# Designing a minibinder against RecX

The surface in question on the bacterial regulatory protein RecX is made of helices and the loops beside them, and it mixes hydrophobic side chains with charged and polar ones. The binder is a helical protein of 63 residues. Every structure and binding outcome here comes from computation, not from experiment.

Target sequence: MKDKFKNPIPELVPDEVYIRLKEQNIIDEKAVRDYLIRKKFRELRSQKISAGDAIDYIREEYPYLQFDTIRKIVYQINKSNFS

Starting binder: QSLEEGILKGAAAIINYLGSSDASPENYKKAVRKFLKKIKNPKIRKEVEKFFKSTYKKAFENQ

Backbone model:
């Protein structure tokens, strides 16, 4: 277990706030993960890295996610469009 | 104490919303209005609203 109570979203909330959100179990870890994946994808695309290479880079930090899962997250297409 | 709790719950709602597939400036504003209606104390509601405006700028306008 690593970790870390390093605040992964310091641009949104101070460290003390993030720690309290975690302690109260009111933050959605999946939502934090997806926000960070989208943020990193936009950064890599702004550096002119191809979409495929950007997703592969993100998989280094999230090796348990499949490529297509990350692709759906960064394009926001895996929700009510299938229903 | 009540102000801090309101800000914490507001921050959680915003963060959880920004990770959702529905995140957009218009939907963010709707979510904020819905959350603010739950806060009965107008002094606390005003401070939470200031936090939401600052976070909105960071999420959608600070680029």

Mutations always refer to the binder. Each variant is compared with the parent sequence, the best design up to that point.

## Along the binder's first helix

What do p.Lys9Met and p.Ile15Gln do together? The starting design has no reliable placement on RecX, so neither original residue has known contacts. The predicted effect is negative, and the variant has no reliable placement either. One mutation removes a charge and the other makes a hydrophobic position polar, but their effects cannot be separated.

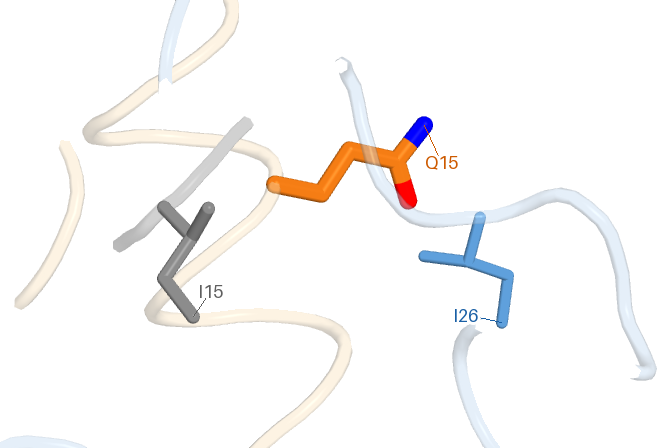
An overlay at p.Ile15Gln near target Ile26, with the old side chain in gray, the new one in orange and target residues in blue. Dashes in these pictures mark polar contacts in a single prediction; a bond that most other predictions lack is treated as absent in the text.

How does p.Ile15Leu fare? Binder Ile15 again has no assignable partner. The modelled interaction gets weaker. Leucine keeps the hydrophobic character and moves the side chain's branch point, but with the docking still uncertain, contacts cannot explain the loss.

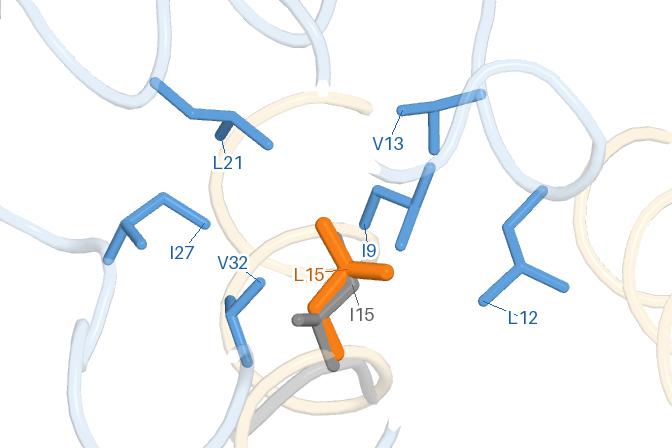
The p.Ile15Leu site with target Ile9, Leu12, Val13, Leu21, Ile27 and Val32.

What about p.Asn16Leu with p.Asp22Asn? The contacts of binder Asn16, in the helix, and Asp22, in the following loop, are unknown at this stage. This variant is less likely to bind, by the model. It gives up a polar amide and a negative charge, and settles into no definite position.

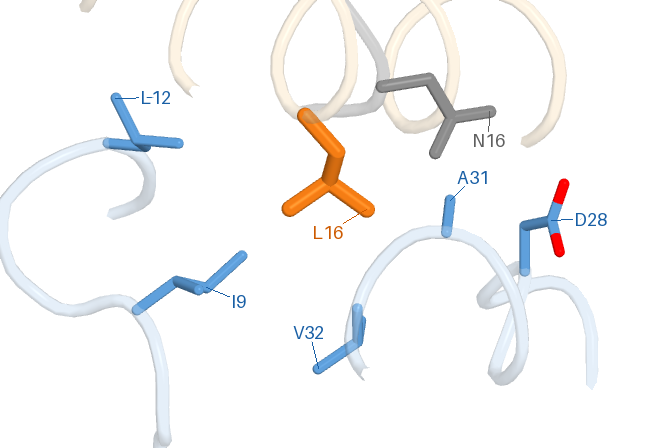
An overlay at p.Asn16Leu with target Ile9, Leu12, Asp28, Ala31 and Val32.

What does p.Asn16Leu do alone? It replaces the same asparagine, whose partners are undefined. The mutation is expected to hurt, so the loop change is not needed for a loss. Docking remains uncertain, though leucine's inability to form side-chain hydrogen bonds may matter. The starting design stays the parent sequence.

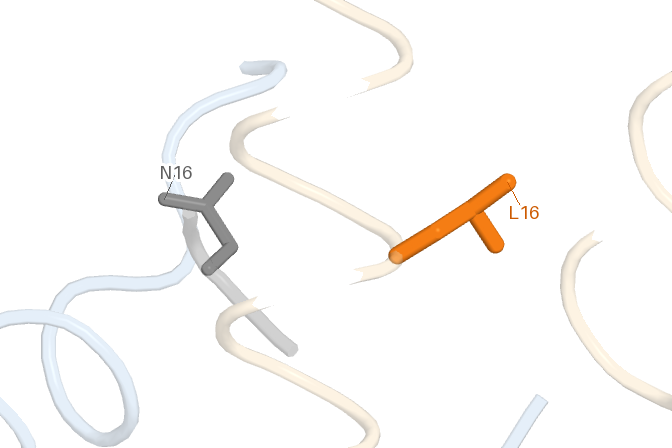
The p.Asn16Leu site in an overlay, with no target residue near enough to draw.

What happens with p.Ala11Lys and p.Ser21Asp? Binder Ala11 lies midway along the first helix and Ser21 at its end, both without established contacts. The modelled interaction gets much stronger, and this variant becomes the parent sequence.

The binder now has a well-defined placement. Its Asp21 forms a salt bridge with target Arg38, makes a backbone hydrogen bond to Gln76 and rests against Asn78, although it also lies near the like-charged Asp34. Binder Lys11 makes no consistent contact. Charge pairing is a tempting explanation, but lysine could act indirectly, and neither mutation is tested alone.

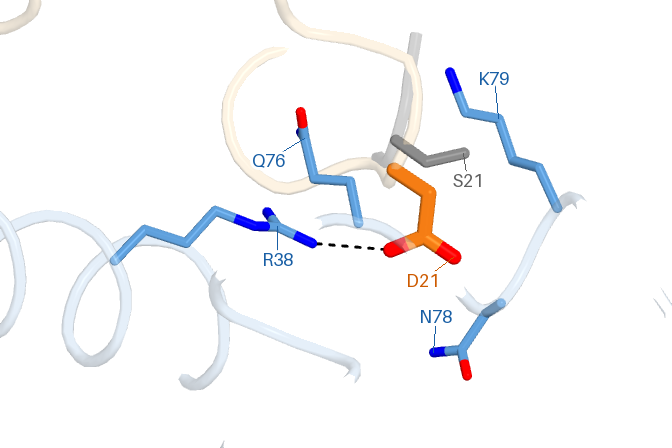
The p.Ser21Asp site with target Arg38, Gln76, Asn78 and Lys79.

## The edges of the interface

What comes of p.Glu5Tyr with p.Lys58His? Binder Glu5 only grazes target Gln24, while Lys58, in the third helix, lies against target Glu11. The predicted effect is about neutral, and the parent sequence is kept. Tyr5 now leans on target Gln24, and His58 contacts target Glu11 and Leu12, with a hydrogen bond to the Glu11 backbone. Binder Asp22 also reaches target Lys79. These additions may be too exposed to add much.

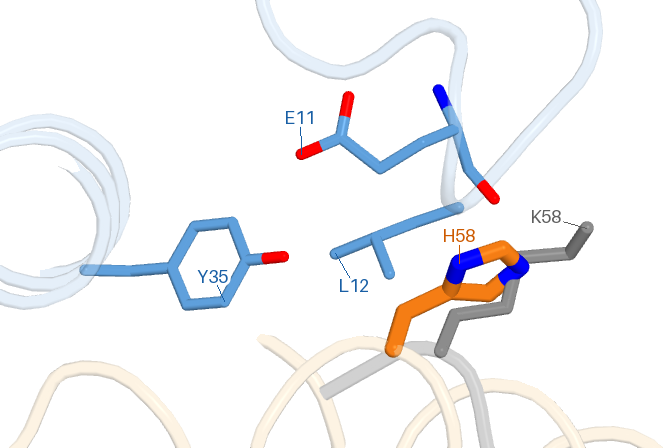
The p.Lys58His site with target Glu11, Leu12 and Tyr35.

How do p.Lys9Met and p.Ala23Gln compare? Binder Lys9 brushes target Ile26, and Ala23, in the loop, brushes target Gln76. The modelled interaction is essentially unchanged, so neither is kept. Met9 settles against target Ile26 and Gln23 against target Arg38. Methionine suits a hydrophobic neighbor, but closer contact at these margins appears to bring no net benefit.

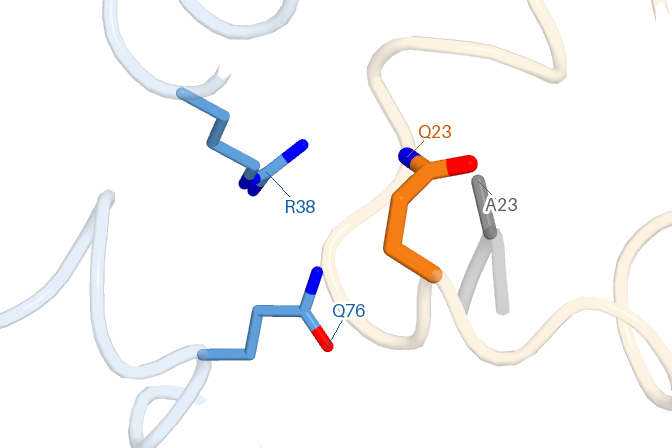
The p.Ala23Gln site with target Arg38 and Gln76.

## Opposite target Asp28 to Arg38

What follows from p.Gly19Val with p.Asp21Gly? Binder Gly19 makes a backbone hydrogen bond to target Arg38, and Asp21 supplies the salt bridge to that arginine. By the model, the variant is about as likely to bind as the parent sequence, which stays.

Val19 keeps the hydrogen bond and adds packing against target Ala31, Val32 and Tyr35. Gly21 retains only the backbone bond to target Gln76. The binder shifts, bringing its Phe51 onto target Val17, while its Ile15, Leu18 and Ser20 lose contacts with target Ile9, Tyr35 and Arg38, respectively. The salt bridge seems dispensable, unless valine compensates for it.

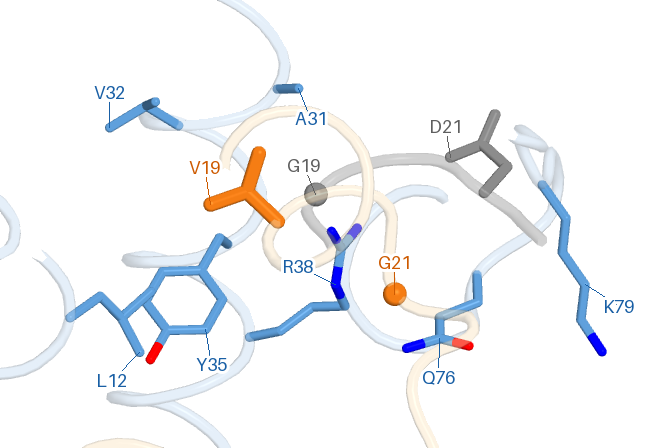
The p.Gly19Val and p.Asp21Gly sites with target Ala31, Val32, Tyr35, Arg38 and Gln76.

What does p.Gly19Val do by itself? The glycine's one contact is its backbone bond to target Arg38. The mutation is expected neither to help nor to hurt, and is not adopted. Valine again keeps that bond and meets target Ala31, Val32 and Tyr35. However, binder Ile15, Leu18 and Thr55 lose their packing on target Ile9, Tyr35 and Leu12, respectively. The added bulk probably trades one set of contacts for another.

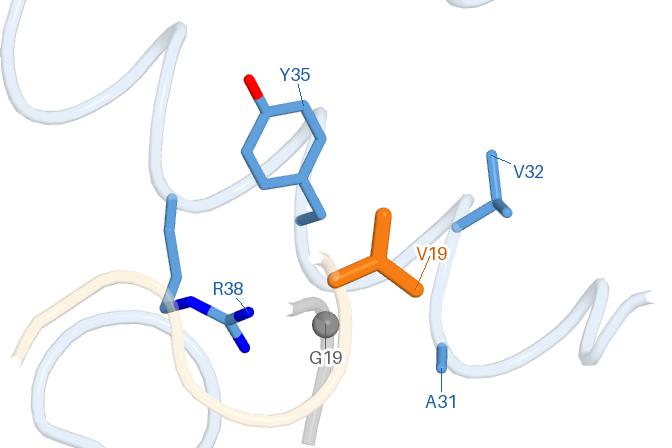
The p.Gly19Val site with target Ala31, Val32, Tyr35 and Arg38.

How does the design respond to p.Asn16Val? In the parent sequence, binder Asn16 hydrogen-bonds to the backbone of target Ile26 and Asp28 and lies against Ile27 and Asp28. The predicted effect is strongly negative, and the binder no longer docks reliably. An asparagine amide can both donate and accept hydrogen bonds, which suits exposed loop backbone. Valine can do neither, a likely reason that also fits the earlier leucine result.

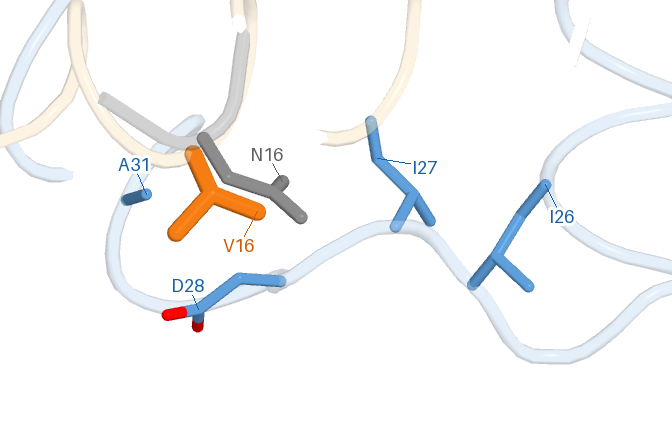
An overlay at p.Asn16Val with target Ile26, Ile27, Asp28 and Ala31.

What about p.Asn16Trp with p.Asp21Gln? These replace the binder's amide on the target's Ile26 to Asp28 loop and its charged partner for target Arg38. The modelled interaction gets far weaker, with no dependable placement. Tryptophan is bulky and cannot reproduce asparagine's bonding pattern. Given the other results at position 16, it is the likelier cause, though a share for glutamine cannot be excluded.

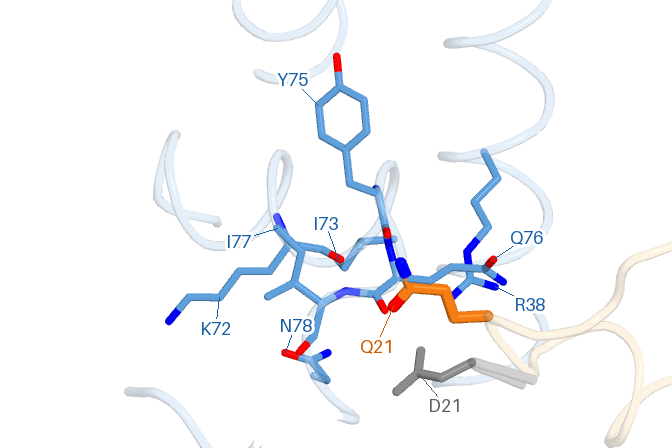
An overlay at p.Asp21Gln with target Arg38, Tyr75, Gln76 and Asn78.

What difference does p.Asp21Glu make? Binder Asp21 pairs with target Arg38, sits near Asp34 and contacts Gln76 and Asn78. The predicted effect is roughly nil, and aspartate stays. The longer glutamate only skims target Lys30, Arg38 and Gln76. Losing the salt bridge seems to cost little, perhaps because repulsion from target Asp34 eases too.

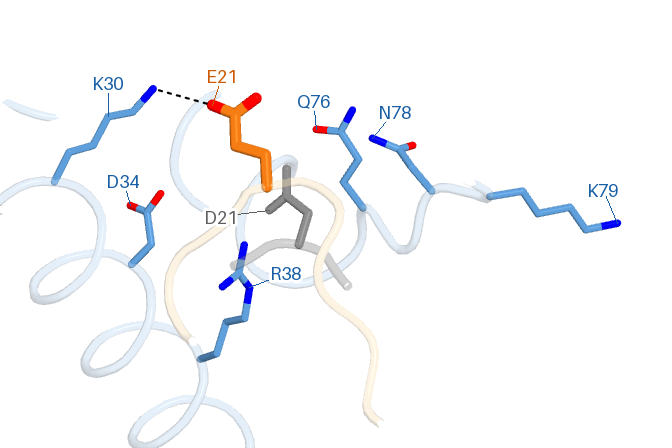
The p.Asp21Glu site with target Lys30, Asp34, Arg38 and Gln76.

What results from p.Leu18Pro and p.Phe51Leu? Binder Leu18 rests on target Tyr35, and Phe51, in the third helix, on target Val13. The variant is much less likely to bind, by the model, and its position becomes uncertain. Proline lacks the backbone NH that a helix needs and may distort the first helix, while leucine offers less surface than phenylalanine. Either or both could be responsible.

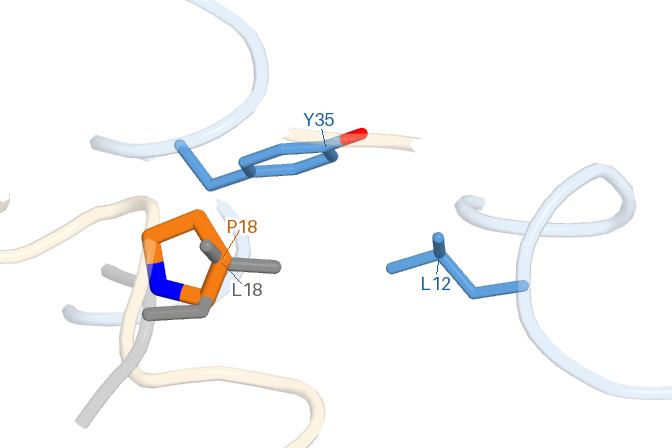
An overlay at p.Leu18Pro with target Leu12 and Tyr35.

## The binder's loop and third helix

What does p.Asp22Gly change? Binder Asp22 sits in the loop after the first helix and makes only slight contact with target Gln76. The mutation is expected to help, and it enters the parent sequence.

Gly22 itself merely skims target Arg38 and Gln76, but its neighbors rearrange. Binder Leu18 gains a backbone hydrogen bond to target Arg38, Ala23 packs against that arginine, and Ser20 moves its backbone bond from Arg38 to target Gln76. Binder Asp21 loses both its salt bridge and its closeness to target Asp34. Glycine's flexibility plausibly lets the backbone fit this polar patch better.

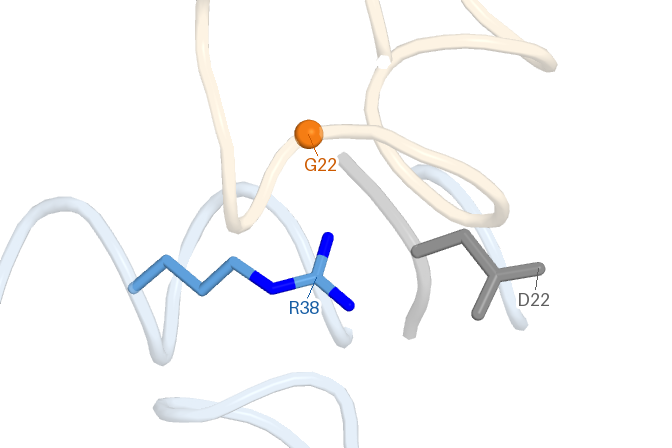
An overlay at p.Asp22Gly with target Arg38.

How do p.Val48Ala and p.Lys58Asn fare? Both lie in the binder's third helix, where Val48 has no consistent target contact and Lys58 now only grazes target Glu11 and Leu12. The modelled interaction gets stronger, and both are carried forward.

Asn58 hydrogen-bonds to the backbone of target Glu11, while Ala48 still has no steady partner. The short amide may suit this loop, but histidine made a similar bond earlier with no net gain. Alanine could instead act through the binder's own packing, so credit stays with the pair.

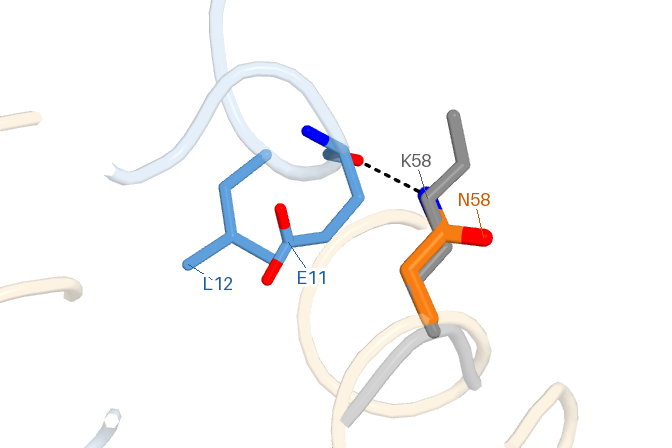
The p.Lys58Asn site with target Glu11 and Leu12.

## Facing target Ala31, Val32 and Tyr35

What happens with p.Gly19Met? Binder Gly19 still contacts target Arg38 through its backbone. The predicted effect is large and negative.

Methionine keeps that bond and reaches target Ile9, Ile27, Ala31, Val32 and Tyr35, but the binder shifts. Its Ile15 leaves target Ile9 and Ile27, and its Leu18 leaves Tyr35. Binder Ala12, Asp21 and Phe51 gain packing on target Leu21, Gln76 and Pro14, respectively, evidently without making up the loss. Where valine was tolerated in an earlier parent sequence, the longer methionine seems to wedge the helix out of place.

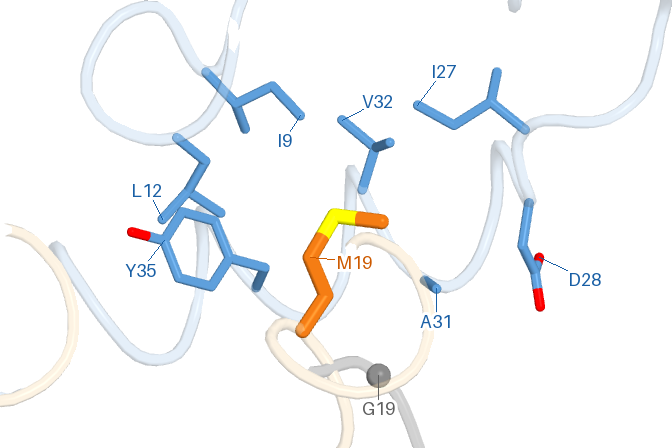
The p.Gly19Met site with target Ile9, Ile27, Ala31, Val32 and Tyr35.

And p.Glu5Ser together with p.Gly19Met? Binder Glu5 has no lasting target contact in this parent sequence, and Gly19 has its backbone bond to target Arg38. The pair is expected to hurt badly, and no reliable placement remains. Methionine alone already causes a large predicted loss, so crowding is the probable explanation, with serine's part unclear.

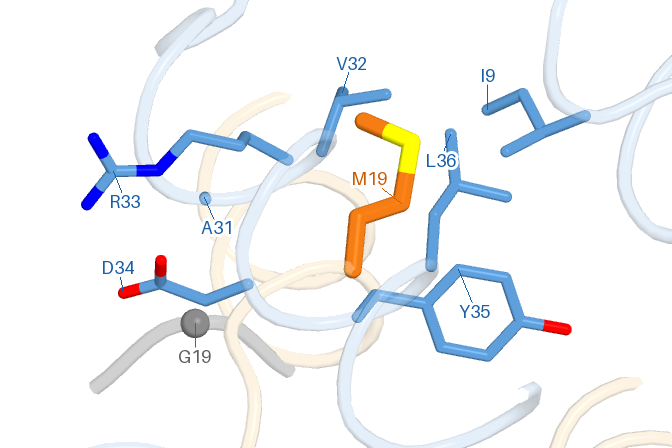
An overlay at p.Gly19Met with target Ile9, Ala31, Val32 and Tyr35.

## What the predictions favor on RecX

The best design carries p.Ala11Lys, p.Ser21Asp, p.Asp22Gly, p.Val48Ala and p.Lys58Asn. By the model, it is far more likely to bind than the starting design, and its interface is confidently placed.

Final binder: QSLEEGILKGKAAIINYLGSDGASPENYKKAVRKFLKKIKNPKIRKEAEKFFKSTYKNAFENQ

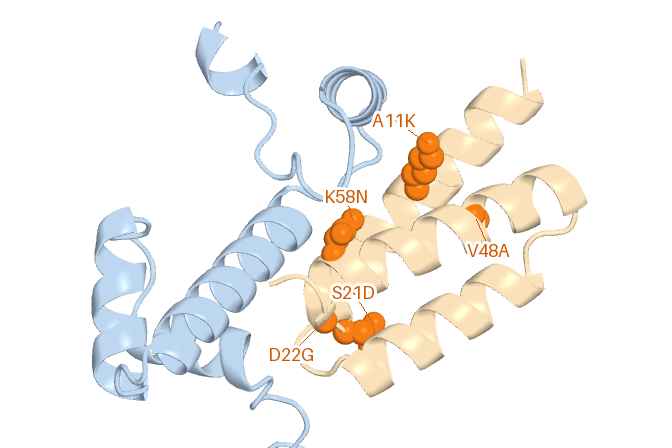
The final complex, with the target in pale blue, the binder in pale orange and side chains that differ from the start as orange spheres.

The predictions favor a first helix with a hydrophobic face. Binder Leu8 lies against target Arg20, Leu21, Gln24 and Ile26, Ala12 against Ile26, Ile15 against Ile9 and Ile27, and Leu18 against Tyr35. Within that face, position 16 calls for asparagine to bond with the backbone of target Ile26 and Asp28. Position 19 is best kept small, with glycine fitting and valine adding nothing.

At the end of the helix, backbone bonds from binder Leu18 and Gly19 to target Arg38, and from Ser20 to target Gln76, appear to matter more than a salt bridge. Glycine at position 22 is favored alongside them. The third helix adds packing from Phe51, Thr55 and Phe60 on target Val13, Leu12 and Arg42, respectively, and Asn58 bonds to the target's Glu11 backbone, though none of these is tested alone.

The predictions argue against hydrophobic replacements for binder Asn16, a long side chain at position 19 and, less certainly, proline in the first helix. Extra contacts are no benefit in themselves, especially when they displace the packing already there.